The starting design was a 125-residue nanobody (VHH) modelled against a DUF952 domain protein from Hypocreales.

Target sequence: MGSESPRFVYKILHEAPAEPLPAQLPLSELDANDGFVHLSTAEQVPKTAGLFFTEHTKLWVIKLELSKLSDPVKFEDGYPHLYGNFGALEVDSTSRFEREQTQTWADSLGASSWLE

Starting nanobody: EVQLLESGGGEVQPGGSLRLSCAASGFTFSLNQMSWYRQAPGKQREWVSTIFHNGITFYAESVKGRFTISRDNAKNTLYLQMSSLRAEDTAVYYCAKAKSYISLNFGNLDTVDYWGQGTLVTVKP

The predicted pose of the binder on its target:
């Protein structure tokens, strides 16, 4: 298992991002506190949403091309952390997801082919 | 300066209860993943329980149903309510602040940013 960077990393939001996407998205309170933007790999998105977004039935996920990020991305304990900012230029696409109250995000997102 | 100050340890009979506290300072407590670990004499430090900033909790299998982790963000205090204590629960209990990222790999001690000094819990034989 060599050093493998995924092509895409993802930002999970519980509110719709601005349209058009700004040149830099604002940091969340958690990201500002931690000093980096919390990102997820495709495989991590369902798990992260299922643990930390349980009160939300709508999510917006931003797909970022890792190679376009100019600020450092470090994988710490397997999680991608962007030490800087991202905006419209690094975004491949954005997707909105919705679940029933009776579903978990892990189940509703787990089969998404958009997460690659 | 980050400080984690545990208290509430002591001697207790089997089946008894104790409540541990950890007073935290030097960081934004409400935004941090906090944990309890323990270390029995001659053993490796082991994970006991974790509570995330949003209140989600996880427990080691050995303590499920007997221990309850909680936090009071207004007082910057982490708690561990221990009940149905057994001899094998005897250990020094440590409050731990996780590194500034979300991690579910609780057994990996490298995920801990700062440790408290510990409080001894002794369950009498």

All structures and binding effects here are computed, and experiments might show something different. Numbering is sequential along each chain, not by an antibody scheme.

The nanobody used all three CDRs. In CDR1, Leu31 rested against target Glu29 and Asn33. CDR2 covered a hydrophobic helical patch: binder Phe52 and His53 met target Phe52, while Ile56 and Phe58 lay against target Leu51, whose backbone hydrogen-bonded to binder Asn54. In CDR3, Ser100 met target Asp34, Tyr101 met target Phe36 and His81, and Ser103 hydrogen-bonded to target Asp77. Binder Ile102 and Leu104 also leaned on the hydrophobic patch.

## Candidate 1

Asn54Phe, Tyr101Gln and Asn105Lys together ranked far worse than the start. They removed the amide that bonded to target Leu51 and the ring lying against target Phe36 and His81. No reliable pose emerged, so either loss is only a possible cause.

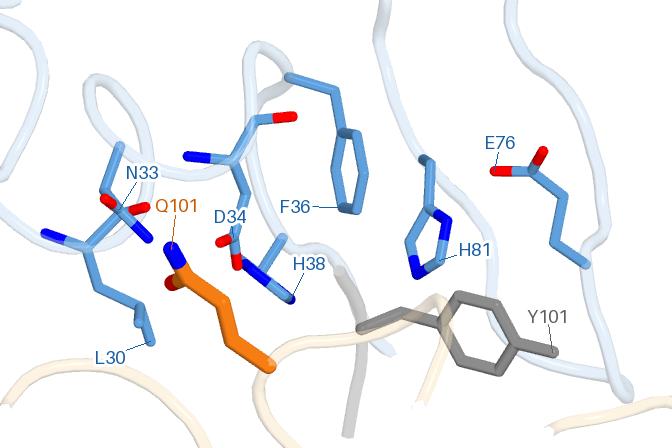
Tyr101Gln overlaid on the earlier pose near target Phe36 and His81, with the old side chain gray, the new one orange and target residues blue. In every panel, a dashed line is a polar contact in that particular model; the description keeps to bonds found in a majority of the models.

## Candidate 2

Ile56Glu, Tyr101Phe and Ser103Ala were predicted to weaken binding greatly. The placement was uncertain, but a carboxylate would probably suit target Leu51 poorly, and alanine lacks the hydroxyl that bonded to target Asp77.

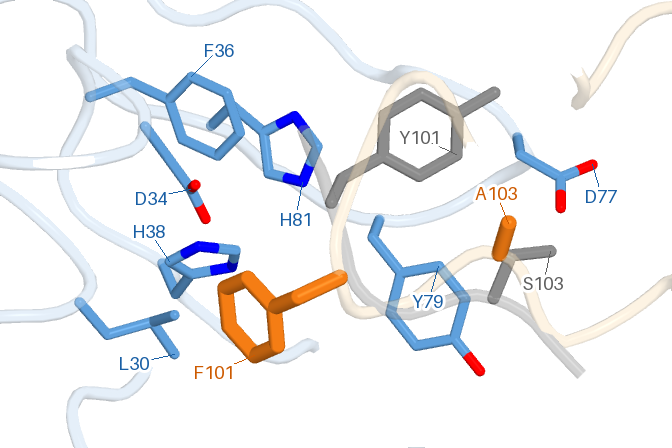
Tyr101Phe and Ser103Ala on the earlier pose, near target Phe36, Asp77 and His81.

## Candidate 3

With Ser100Asp, Tyr101Met and Asn105Asp, predicted binding was sharply reduced. The complex could not be modelled convincingly. Binder positions 100 and 105 had been beside target Asp34 and Asp77, so charge repulsion may have compounded the loss of the aromatic ring.

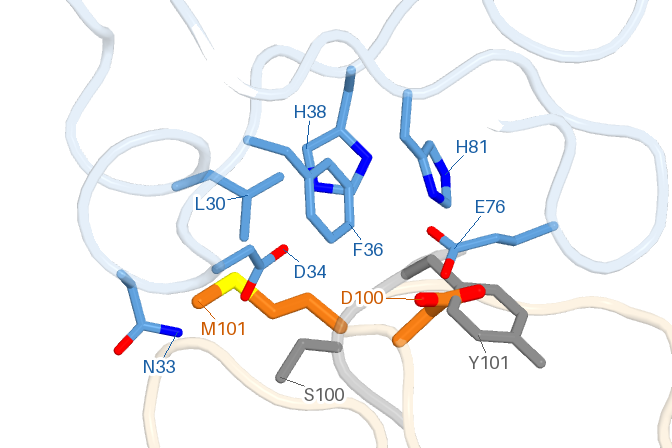
Tyr101Met and Ser100Asp on the earlier pose, near target Asp34, Phe36 and His38.

## Candidate 4

Leu31Pro with Leu104Phe ranked far worse than the start and gave no dependable pose. Proline may have distorted CDR1 beside target Glu29 and Asn33, or phenylalanine may have fitted poorly where leucine had met target Lys47 and Leu51.

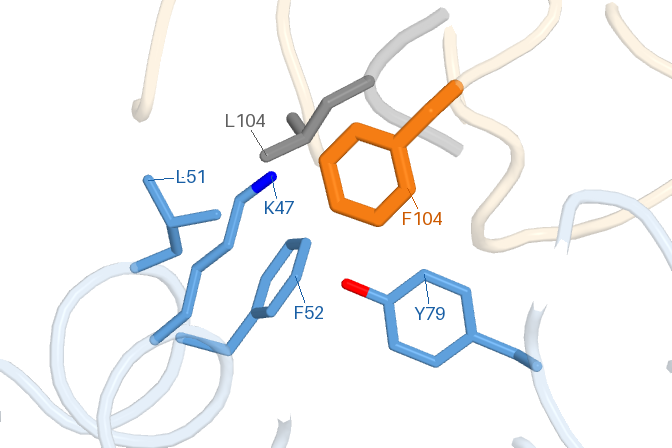
Leu104Phe beside target Lys47, Leu51, Phe52 and Tyr79.

## Candidate 5

Phe52Leu and Asn54Asp greatly reduced predicted binding. Without a trustworthy pose, the explanation is tentative: leucine gave up the ring facing target Phe52, and aspartate's side chain cannot donate a hydrogen bond as asparagine probably did to the backbone of target Leu51.

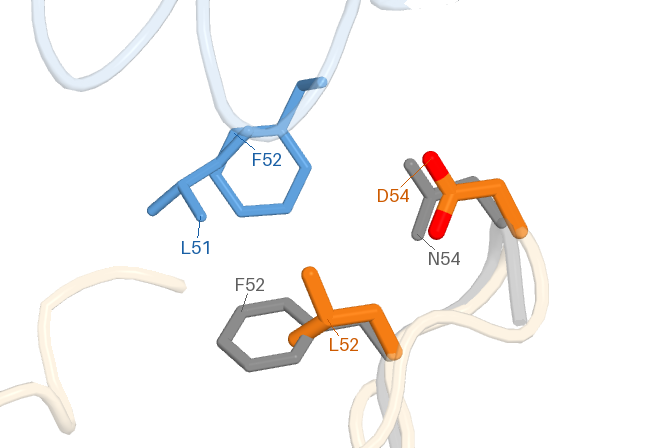
Phe52Leu and Asn54Asp on the earlier pose, beside target Leu51 and Phe52.

## Candidate 6

Combining Ser100Lys and Leu104Tyr was predicted to weaken binding severely, leaving the start as the best design so far. Both added bulk, near target Asp34 and Leu51 respectively. Crowding is plausible, although the nanobody's position was too uncertain to confirm it.

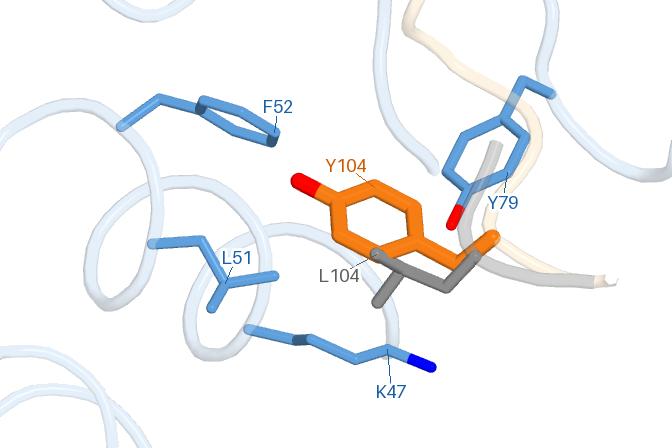
Leu104Tyr on the earlier pose, near target Lys47 and Leu51.

## Candidate 7

Asn32Ser with Ile102Leu ranked far better, and both were carried forward. Where isoleucine had met only target Phe52, leucine also reached target His38 and Tyr79. Binder position 32 just grazed target Asn33 before and after.

Nearby, binder Leu31 and His53 picked up target Leu30, and binder Ser100 hydrogen-bonded to target His38. Binder Tyr101 left target Phe36 and His81, and Ser103 lost its bond to target Asp77. Leucine branches farther from the backbone, which may have seated the loop better, but neither mutation was tested alone.

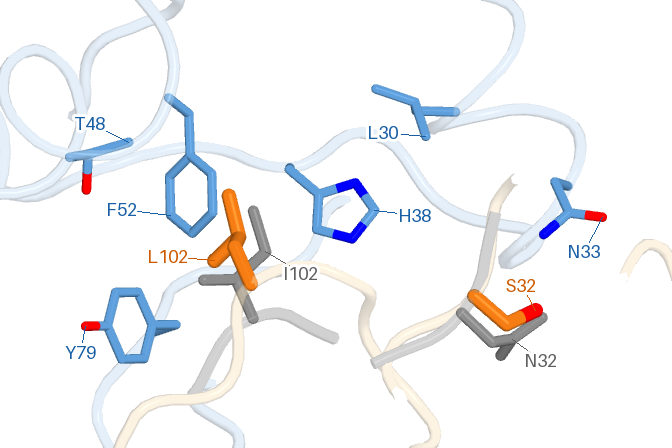
Ile102Leu and Asn32Ser with target Asn33, His38, Phe52 and Tyr79.

## Candidate 8

Adding Thr28Gln and Asn54Leu reduced predicted binding relative to candidate 7. The glutamine only brushed target Glu29 and Asn33. The leucine lost the hydrogen bond to target Leu51 and found no lasting contact in return. Binder His53, Ile56 and Leu102 also lost some packing, suggesting that the bond had helped position the loops.

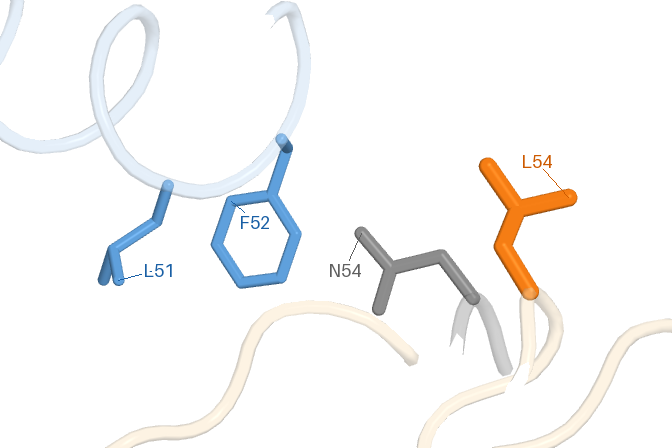
Asn54Leu beside target Leu51 and Phe52.

## Candidate 9

Leu31Asp plus Tyr101Ile ranked far worse than the best design so far, with no credible pose. Aspartate brought negative charge to a position facing target Glu29, while isoleucine removed the ring that by now lay against target Leu30 and His38. Either could have been responsible.

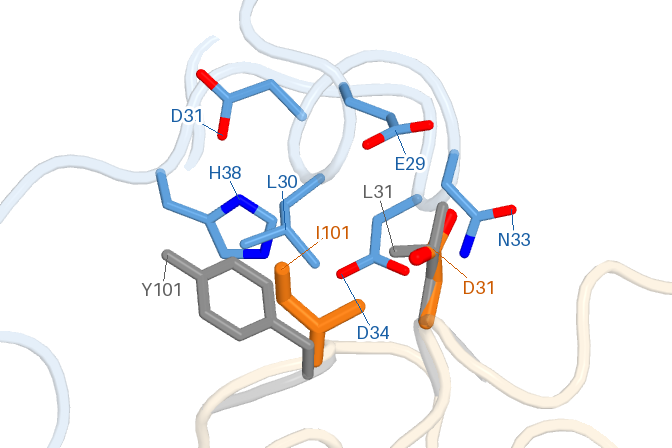
Tyr101Ile and Leu31Asp on the earlier pose, near target Glu29, Leu30 and His38.

## Candidate 10

His53Ile and Asn54Phe were predicted to weaken binding. The isoleucine kept contact with target Leu30 but lost target Phe52, which the new phenylalanine hardly reached. Binder Leu102 gained target Thr48, apparently too little to offset that loss and the missing hydrogen bond to target Leu51.

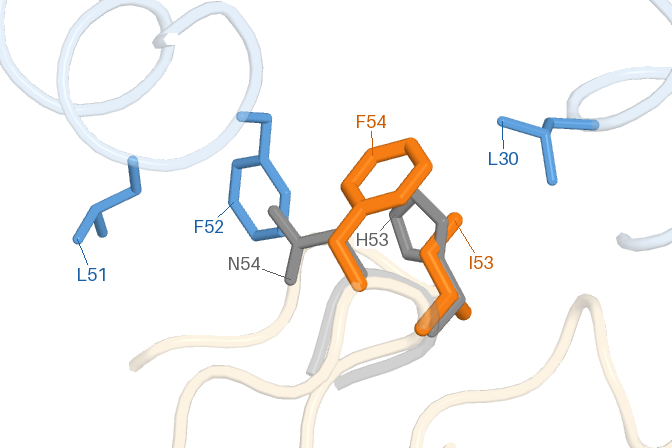
His53Ile and Asn54Phe with target Leu30, Leu51 and Phe52.

## Candidate 11

With Thr28Asn, Leu31Tyr and Leu104Lys, the nanobody ranked far worse. Its pose shifted, and neither new CDR1 residue held a contact. The lysine only skimmed target Tyr83, whereas leucine had rested on target Lys47 and Leu51. Replacing both leucines probably removed support for the original orientation.

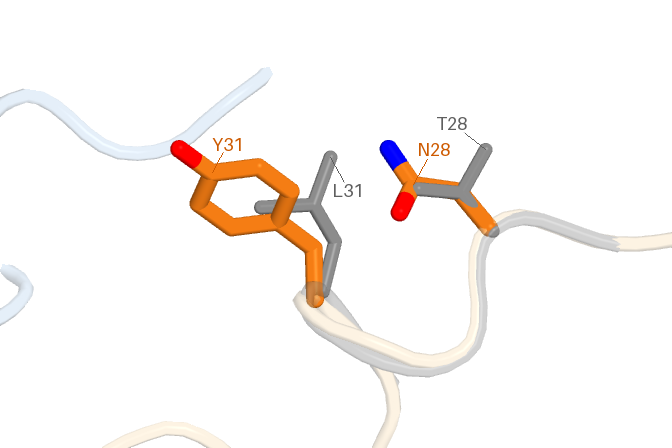
Leu31Tyr and Thr28Asn, with the old binder overlaid on the new pose and no target residue close enough to draw.

## Candidate 12

Phe52Leu and the reversion Leu102Ile strongly reduced predicted binding. Binder Leu52 still touched target Phe52, but Ile102 no longer reached target Tyr79. Binder Tyr101 moved from target Leu30 back to Phe36 and His81, and binder Ser100 lost its bond to target His38. This partial return to the starting arrangement supports a role for Leu102, though losing the ring at 52 may also have mattered.

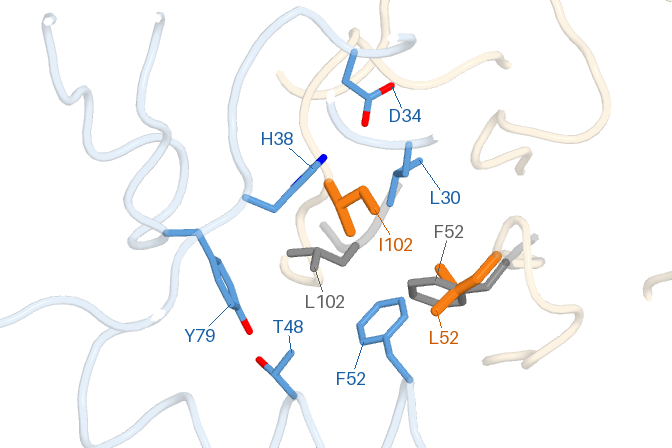
Leu102Ile and Phe52Leu with target His38, Phe52 and Tyr79.

## Candidate 13

His53Leu with Gly107Glu improved predicted binding over candidate 7, giving a new best design so far. Binder Leu53 kept target Phe52 but lost Leu30, and position 107 had no stable contact before or after.

Binder Asn54 gained packing against target Phe52, and Leu102 exchanged target His38 for Thr48. Target Asp77 regained its bond to binder Ser103 while losing bonds to Asn105 and Asn108. The benefit may have been indirect and cannot be assigned to either mutation.

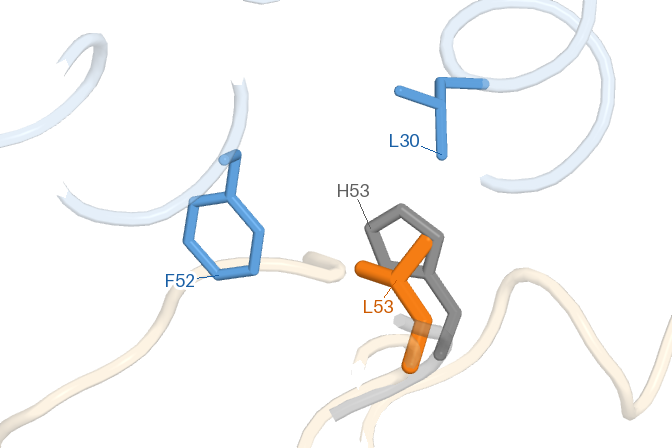
His53Leu beside target Leu30 and Phe52.

## Candidate 14

Leu53Ser and Asp110Gly ranked far worse than candidate 13. Serine made only glancing contact with target Leu30 and Phe52, and the backbone of binder Leu104 lost its bond to target Asp77. Binder position 110 had no persistent contact either way, but glycine might have loosened CDR3.

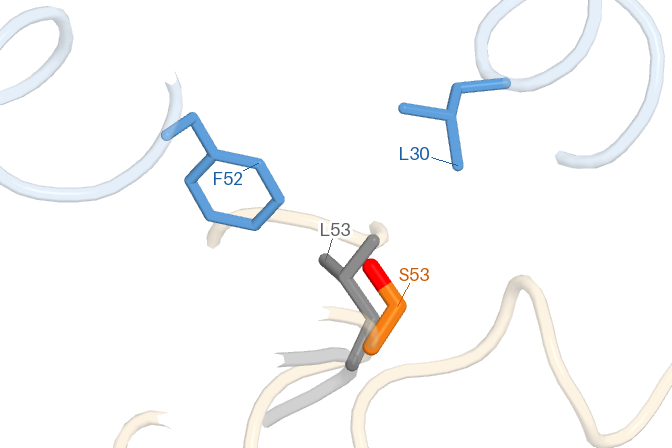
Leu53Ser near target Leu30 and Phe52.

## Candidate 15

Leu53Ser, Leu109Pro and Asp113Ala were predicted to strengthen binding over candidate 13, and all were kept. Serine again scarcely reached target Phe52, and neither CDR3 position engaged the target. Binder Thr28 gained packing against target Asn33, while binder Thr111 lost target Asp77.

These contacts do not readily explain the gain, though proline may have stiffened the loop. Since candidate 14 shared Leu53Ser, their opposite outcomes trace to the accompanying mutations.

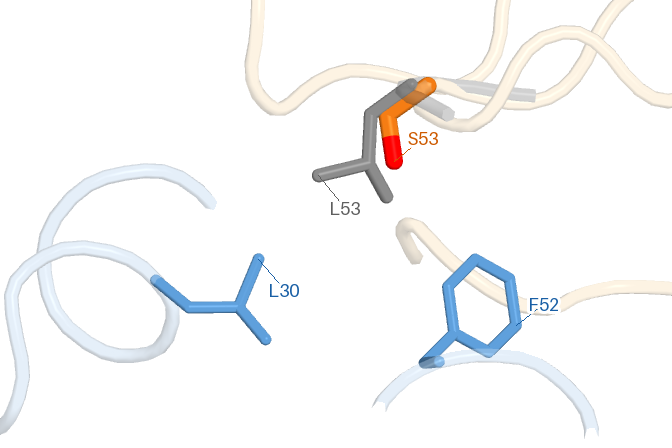
Leu53Ser with target Leu30 and Phe52.

## What the predictions favor

Candidate 15 was the best overall and ranked far better than the start, with a confidently predicted interface. It carried Asn32Ser, His53Ser, Ile102Leu, Gly107Glu, Leu109Pro and Asp113Ala.

Final sequence: EVQLLESGGGEVQPGGSLRLSCAASGFTFSLSQMSWYRQAPGKQREWVSTIFSNGITFYAESVKGRFTISRDNAKNTLYLQMSSLRAEDTAVYYCAKAKSYLSLNFENPDTVAYWGQGTLVTVKP

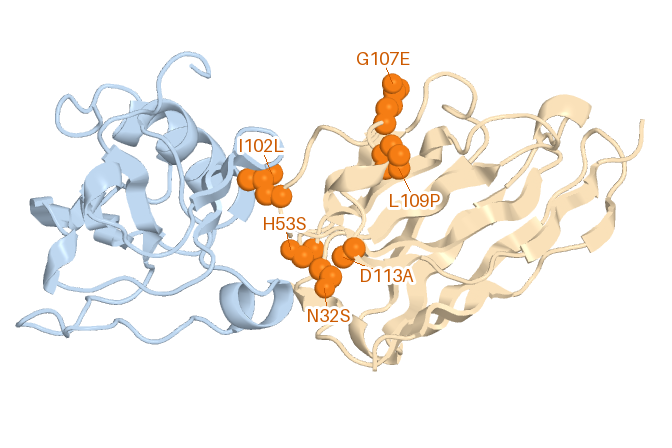
The final complex, with the target pale blue, the binder pale orange and side chains that differ from the start as orange spheres.

The predictions favor a hydrophobic core around target Phe52. The binder supplied it with Phe52, Tyr101, which also covered target Leu30 and His38, and Leu102, which also reached target Thr48 and Tyr79. Binder Leu31 extended the packing over target Glu29 and Leu30.

Around that core, they favor matched polar groups: binder Asn54 for the backbone of target Leu51, Ser32 and the Thr28 backbone for target Asn33, and Lys97 for a salt bridge with target Asp34. Target Asp77 took hydrogen bonds from binder Ser103 and the backbone at 104 and 105. Binder position 53 accepted varied side chains, depending on context.

Because mutations always came in groups, the cautions are inferences. The predictions argue against acidic residues facing target Glu29, Asp34 or Asp77, charge beside target Leu51, aromatic bulk at binder 104, and replacing binder Leu31, Phe52, Asn54, Tyr101 or Leu102.